# Substitutions in a nanobody against a Ruminococcus regulator

The target is a helix-turn-helix transcriptional regulator from Ruminococcus.

Target sequence: MKQTGLESISKAAGVSSQHLCRLFRQTLNCRPMEYITKRNIQAAKMLLAETQKTIDQIAGETGFCDSSYFCKIFQRFESITPSQFRSIEQAL

Starting nanobody, numbered sequentially along the chain: DVQLQASGGGSVQAGGSLRLSCVASQNVSRFSVLGWYRQVPGSQRERVALILDGKPYAAGSVEGRFTISRDNAKNSIYLQMNNLKPEDSAVYYCRAQRGRKYWGQGTQVTVSS

Modelled complex:
């Protein structure tokens, strides 16, 4: 099982991923968080293309605190929304 | 059915440029999605660039280097590839979508260091 940076920190600190994600957004404005986010976006792309998991499920499984934040960040990396990405990649 | 014919691939030195072309058998304005994908042996096809509802998008890995465009009069889409790197070597496929997706035949791009 691949462990994300946020999930590792959340488990070690005993706090929710949602709470930890909020703290990173509010207090950290640095390159390490962007690196972790890029890794998580790559994982989300695989799940969007290969599964029928909901956007909320994928956000949670890939270390994002909520689906709204996930969608915003996904669009910054991919230029399109998660739903658009899935529709395009899963089209017959 | 929709037929797509890709061309323009070839061998180029790192830092060079190529322009890929894809001619469609139907007016390209009829498709909500037009795009270019690439595939290296042993990997899944990877999205490189799209035109979605008329607006162009490029994947982060090629942002600033690759530009997708279309010419409705010639029923064609293009991929302008600049500052090519060895990791850009792949078979490139054009794609069109309106409900179903349609793929062109691949064109090989090889970038030597």
């Amino acid at each position: 099982m691949k462990q994300t940076g946020l999930e590792s920190i959340s488990k070690a600190a005993g706090v929710s991923s949602q709470h930890l994600c909020r703290l990173f957004r509010q207090t950290l404005n640095c390159r390490p968080m962007e690196y972790i986010t890029k890794r998580n976006i790559q994982a989300a792309k695989m799940l969007l293309a290969e599964t029928q998991k909901t956007i909320d499920q994928i956000a949670g499984e890939t270390g994002f605190c909520d689906s709204s934040y996930f969608c915003k960040i996904f669009q910054r990396f991919e230029s399109i929304t998660p739903s658009q990405f899935r529709s395009i990649e899963q089209a017959l | 059915d929709v037929q797509l014919q890709a061309s323009g691939g070839g061998s180029v030195q790192a830092g060079g440029s190529l322009r890929l072309s894809c001619v469609a058998s139907q007016n390209v304005s009829r498709f909500s999605v037009l795009g270019w994908y690439r595939q290296v042996p042993g990997s899944q096809r990877e999205r490189v660039a799209l035109i979605l509802d008329g607006k162009p998008y490029a994947a982060g890995s090629v942002e600033g280097r690759f530009t997708i465009s279309r010419d409705n009069a010639k029923n064609s889409i293009y991929l302008q590839m600049n500052n090519l790197k060895p990791e850009d070597s792949a078979v490139y496929y054009c794609r069109a979508q309106r409900g179903r997706k349609y793929w062109g035949q691949g064109t090989q791009v090889t970038v030597s260091s």

Every structure and binding outcome here is a computed prediction, and none has been measured.

## The CDR2 and CDR3 loops

Q: In the first round, do the binder substitutions Y57K and K101N do anything to binding at all?

A: Yes, they are predicted to weaken it. CDR2 trades an aromatic ring for a positive charge, while CDR3 gives up a charge. Neither the starting nanobody nor the variant docks reliably, so contacts cannot explain the drop. The start remains the parent sequence, the best design so far.

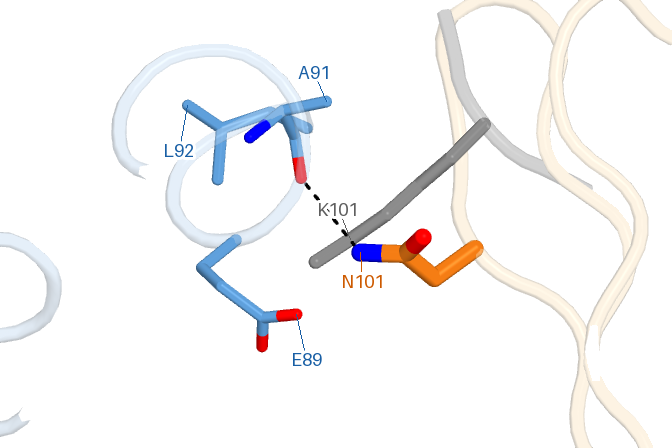
K101N is shown near target E89, A91 and L92, with the old side chain gray, the new one orange and target residues blue. The close-ups each come from a single predicted structure, whose polar contacts are dashed; the discussion ignores those that don't recur across predictions.

Q: How does G99A, in the binder's CDR3, change binding?

A: It leaves predicted binding about as is. Alanine adds a methyl group and restricts the backbone, but placement on the target stays uncertain. The substitution is not kept.

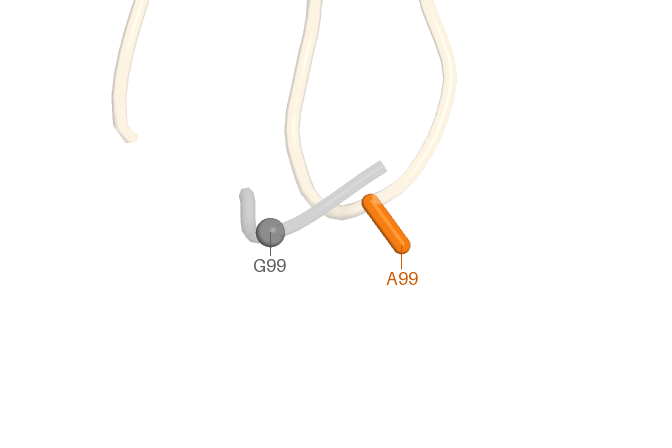
G99A is shown with no target residue close enough to draw.

Q: Do L52I in CDR2 and Q97D in CDR3 leave binding unchanged?

A: No, predicted binding goes down. One moves a hydrophobic branch nearer the backbone and the other adds a negative charge. Without a dependable model of the complex, neither can be singled out, and both are dropped.

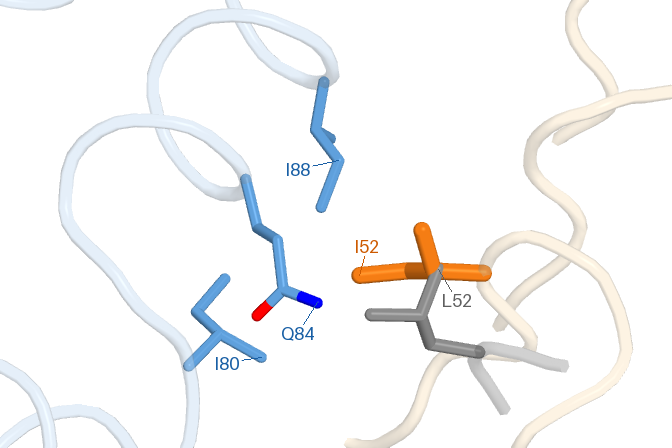
L52I is shown near target I80, Q84 and I88.

Q: Does L50M, in the binder's CDR2, help or hurt?

A: It hurts, by prediction. Methionine is hydrophobic like leucine but more flexible. The binder still finds no settled position, so the cause is unclear and L50 stays.

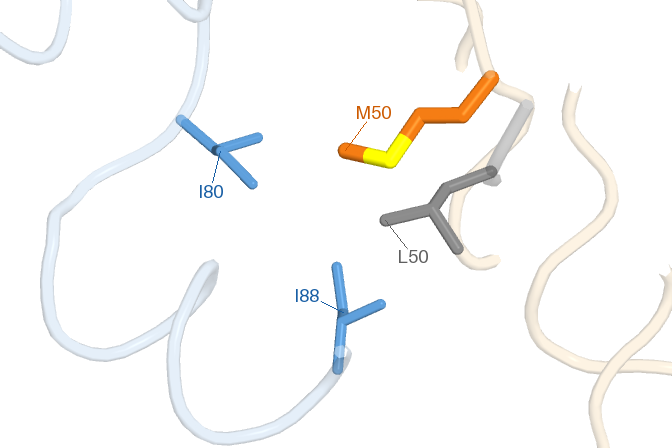
L50M is shown near target I80 and I88.

Q: Does Q97I do anything to binding?

A: Yes, it weakens modelled binding and is set aside. Both a hydrophobic and an acidic replacement for binder Q97 have now appeared in poorer designs, with no trustworthy contacts to say why.

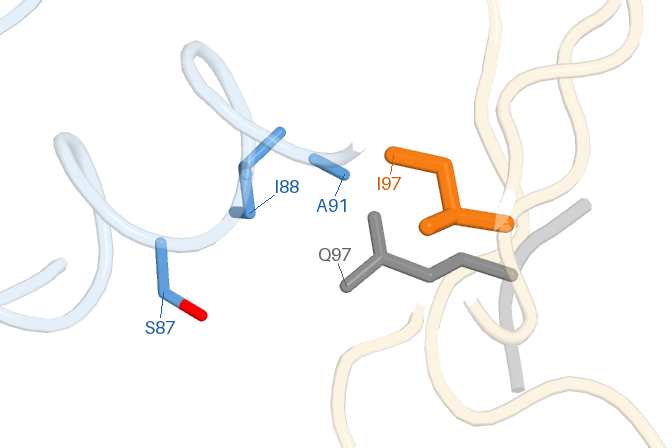
Q97I is shown near target S87, I88 and A91.

## CDR2 around positions 57 and 58

Q: What does Y57M do to binding?

A: Predicted binding stays about the same. The variant does dock in a defined way, with binder M57 resting against target S79 and I80, whereas the tyrosine had no reliable partners. That brings no clear gain, and the parent sequence stands.

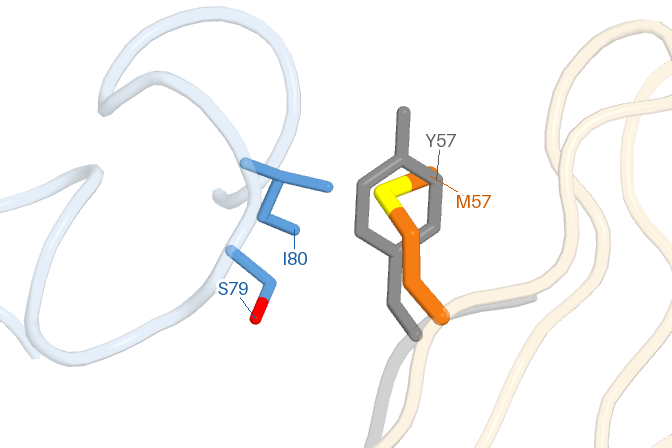
Y57M is shown near target S79 and I80.

Q: Is binding unchanged by L52V together with K101Y?

A: No, it is predicted to fall. The binder gets a shorter hydrophobic side chain in CDR2 and a ring in place of a charge in CDR3. Docking is uncertain before and after, leaving the loss unexplained, and the pair is discarded.

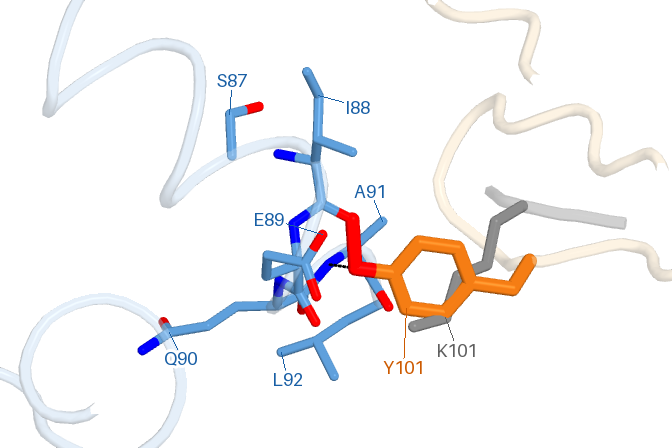
K101Y is shown near the target stretch from S87 to L92.

Q: Do Y57G and A58S help or hurt?

A: They help, and the predicted gain is large. The previously unsettled binder now takes a defined position, where its S58 makes a backbone hydrogen bond to target S79 and its G57 just grazes that residue. Removing the ring may let CDR2 lie close to this target loop, though the round cannot divide the credit between the substitutions. Both enter the parent sequence.

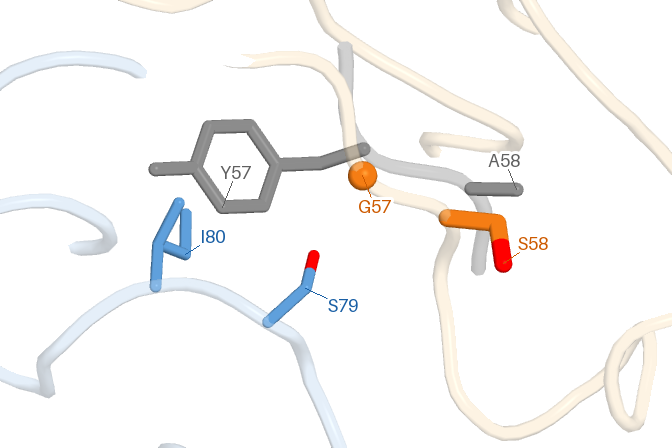
A58S and Y57G are shown near target S79 and I80.

Q: Does S58P affect binding at all?

A: Yes, it sharply weakens predicted binding. The binder's backbone bond to target S79 disappears along with any reliable docking. Proline lacks a backbone NH and constrains the chain, and either could disrupt such a bond. S58 stays.

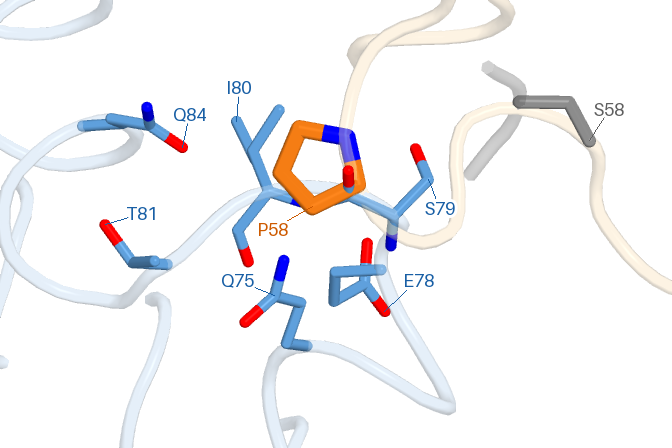
S58P is laid onto the earlier design's pose, near target E78, S79 and I80.

Q: How do V33I in CDR1 and S58V change binding?

A: They erode it severely in the prediction. In the parent sequence, binder V33 leans on target I88 and binder S58 bonds to target S79, but the variant has no stable placement. Both side chains grow, so crowding at either site is plausible. Neither is kept.

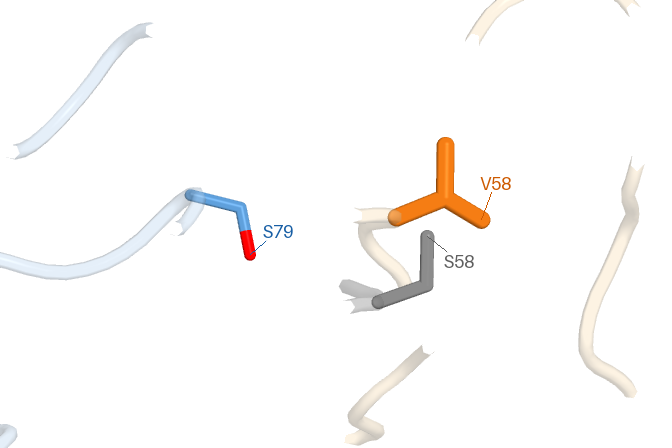
S58V is shown near target S79.

## CDR3 and the target's C-terminal end

Q: Does R95V leave binding unchanged?

A: No, predicted binding goes up. Binder R95 lay against target I88 and hydrogen-bonded to its backbone, while valine makes no steady target contact. Binder K101 now bonds to the I88 backbone instead, and stops resting on target L92. Removing the long arginine may give the lysine room, which suggests that a contact can be spared when a neighbor takes it over. V95 joins the parent sequence.

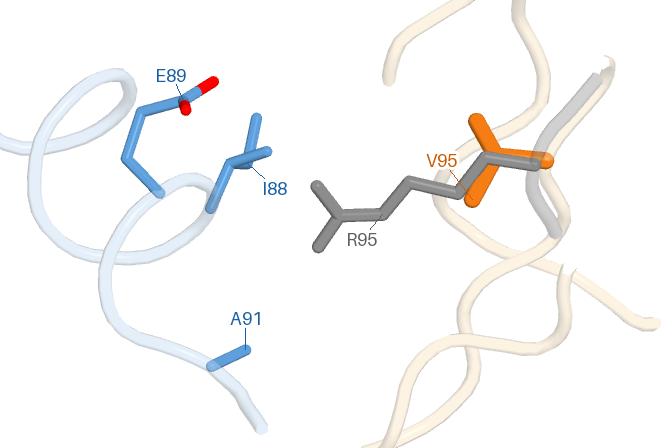
R95V is shown near target I88, E89 and A91.

## CDR2 and the target's S79–I80 loop

Q: Do S58F and A59Y help or hurt?

A: They hurt badly, according to the prediction. Binder S58 had its backbone bond to target S79, and binder A59 only brushed target F77 and E78. With aromatic rings at both positions, docking becomes unreliable, perhaps because they cannot fit where the chains run close. The pair is dropped.

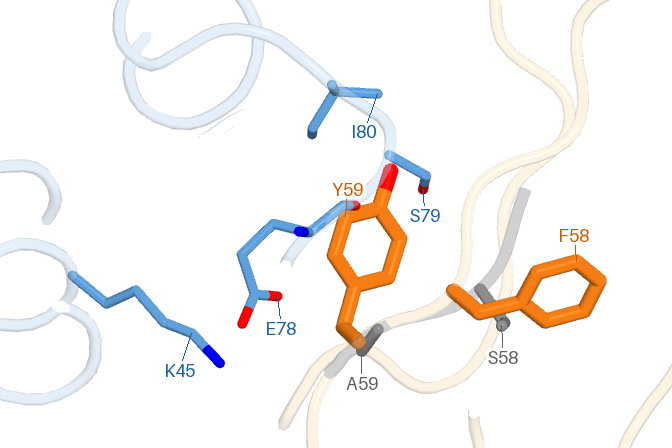
A59Y and S58F are laid onto the earlier design's pose, near target K45, E78, S79 and I80.

Q: Do L52F and G57R do anything to binding?

A: Yes, they are predicted to weaken it greatly, despite new contacts. Where glycine only grazed target S79, binder R57 bonds to its backbone and lies against S79 and I80. Binder Q44 gains a hydrogen bond to target E50, and binder K101 engages target E89.

However, binder F52 keeps only target Q84, where leucine also reached I88. Binder L50 loses target I88 too, binder R47 leaves target I80, and binder G60 loses its backbone bond to target E78. The larger side chains seem to shift the binder out of its snug fit, and neither is kept.

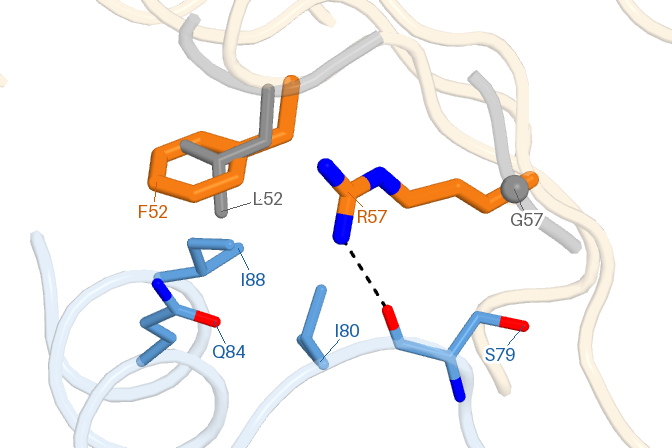
L52F and G57R are shown near target S79, I80, Q84 and I88.

Q: What happens to binding with L50P and S58W?

A: Predicted binding drops steeply. Binder L50 rested on target I88 and binder S58 bonded to target S79, and the variant no longer docks convincingly. Proline could distort the binder's strand and tryptophan could crowd the interface, but the round cannot separate them. The parent sequence stands.

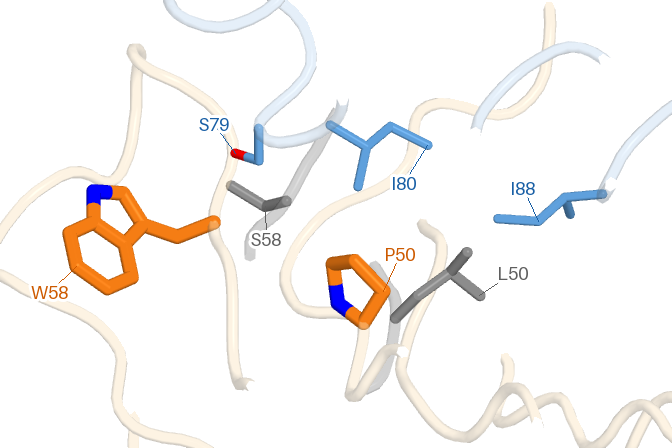
S58W and L50P are shown near target S79, I80 and I88.

Q: Do G57Y and S58A, which restore the starting residues, leave binding unchanged?

A: No, modelled binding goes far down. Binder Y57 covers more of target S79 and I80 than glycine did, and A58 keeps the backbone bond to S79, so that bond does not require serine. Yet binder G60 again loses its bond to target E78. As with arginine, a large residue at 57 may displace the chain that follows, although neither case tests it alone. G57 and S58 remain.

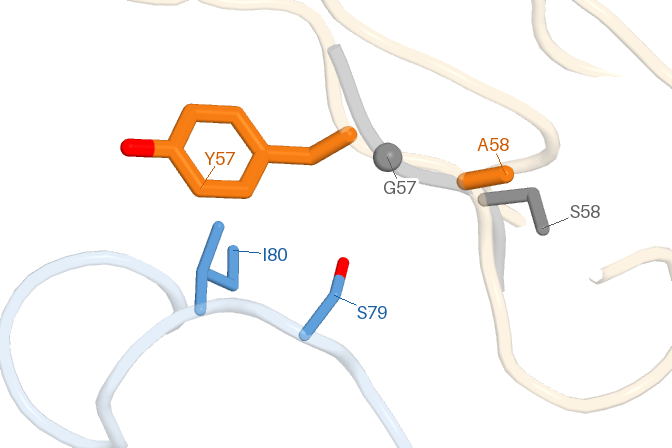
S58A and G57Y are shown near target S79 and I80.

Q: Does S58W on its own help or hurt?

A: It hurts, by a wide predicted margin. The backbone bond to target S79 goes, and so does dependable docking. Tryptophan is therefore enough to cause a large loss without L50P, probably through its bulk. It is not kept.

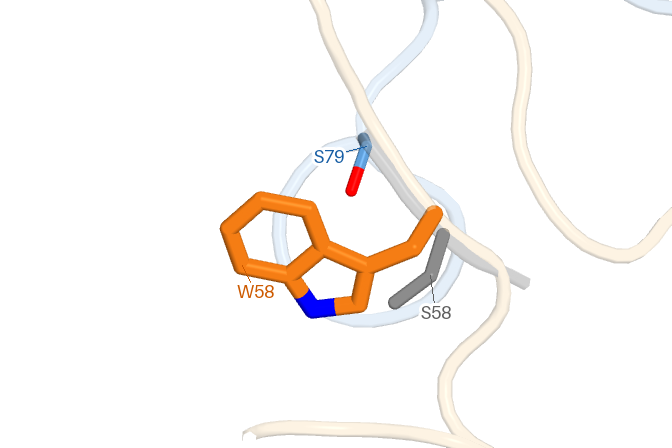
S58W is shown near target S79.

Q: Does L50Q do anything to binding?

A: Yes, it strengthens predicted binding. Leucine sat against target I88, whereas binder Q50 hydrogen-bonds to target S79 and lies against I80. Glutamine probably suits this mixed surface, with an amide for the serine and a carbon stem for the isoleucine. Binder R47 also gains contact with target F85, and binder K101 exchanges a backbone-to-backbone bond with target L92 for a bond to the E89 backbone. Q50 is carried into the parent sequence.

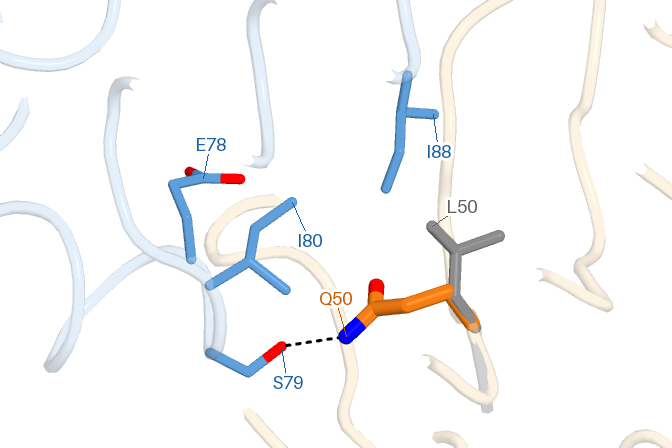
L50Q is shown near target E78, S79, I80 and I88.

Q: How does A59F change binding?

A: It erodes predicted binding heavily. Binder A59 only lightly touches target F77 and E78, but a ring here leaves the binder without a settled position. As with the tyrosine tried earlier, the light contact apparently does not mean there is space to fill. A59 stays.

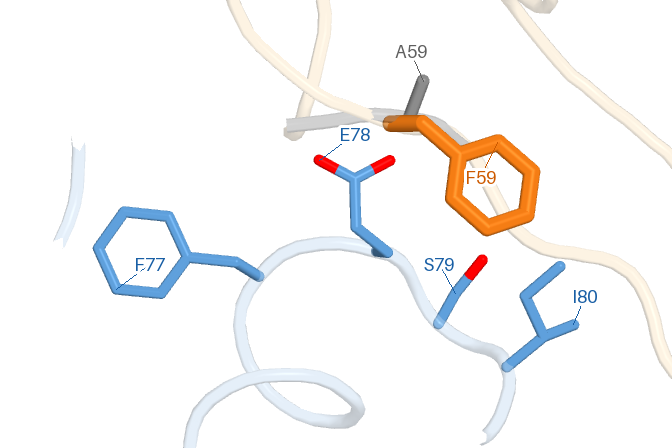
A59F is laid onto the earlier design's pose, near target F77, E78, S79 and I80.

Q: Does S58Y leave binding unchanged?

A: No, predicted binding falls a long way. Binder Y58 keeps the backbone bond to target S79, but binder Q50 loses its own bond to S79, and binder E63 loses a salt bridge with target K38. The ring seems to be accommodated at the expense of nearby contacts, so S58 is retained.

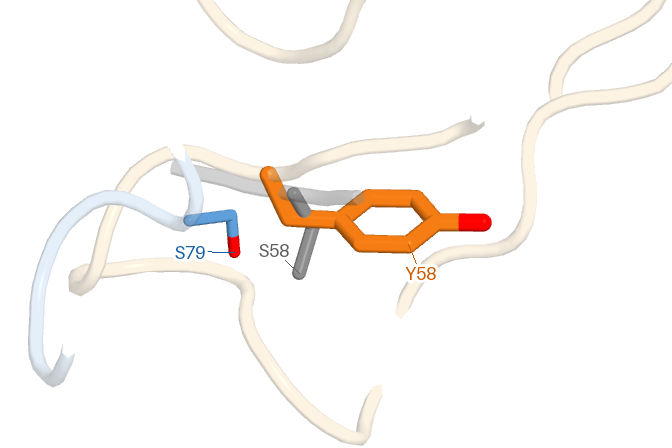
S58Y is shown near target S79.

## The whole interface

The best design overall carries L50Q, Y57G, A58S and R95V. It is predicted to bind far better than the start, with a confidently modelled interface.

Final sequence: DVQLQASGGGSVQAGGSLRLSCVASQNVSRFSVLGWYRQVPGSQRERVAQILDGKPGSAGSVEGRFTISRDNAKNSIYLQMNNLKPEDSAVYYCVAQRGRKYWGQGTQVTVSS

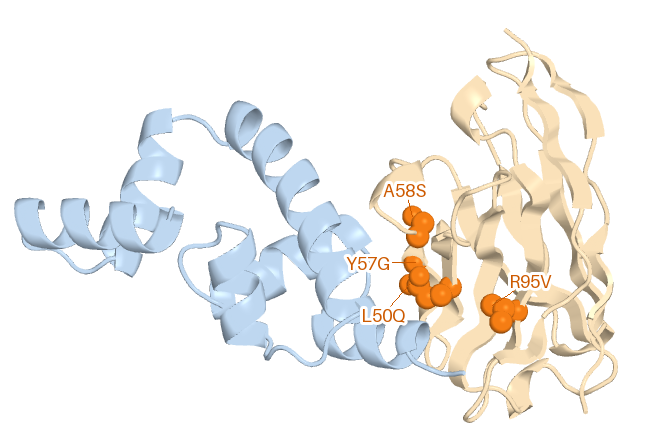
The final complex is shown with the target pale blue, the binder pale orange and the side chains that differ from the start as orange spheres.

Q: What does this target want from a binder?

A: The predictions favor a close approach to target F77 through I80, with small residues at binder positions 57 to 59, here glycine, serine and alanine. Binder S58 makes a backbone bond to target S79, and binder G60 makes backbone bonds to target F77 and E78. At binder position 50, glutamine is preferred, meeting both target S79 and I80.

Around this center, the favored design places the binder's hydrophobic V33 on target I88 and its L52 on target Q84. Binder K101 donates hydrogen bonds to the backbone of target I88, E89 and A91, and valine does better than arginine at nearby position 95.

The binder's framework also takes part, though these residues were never varied. Its R47 forms a salt bridge with target E78 and lies against target I80 and F85, despite the like charge of target K45 nearby. Binder Y37 hydrogen-bonds to target E89, and binder E63 pairs with target K38.

The predictions disfavor proline or aromatic rings at binder position 58, rings at 59 and, less certainly, large side chains at 57. Above all, they disfavor added bulk in CDR2 that wins local contacts while costing the surrounding ones.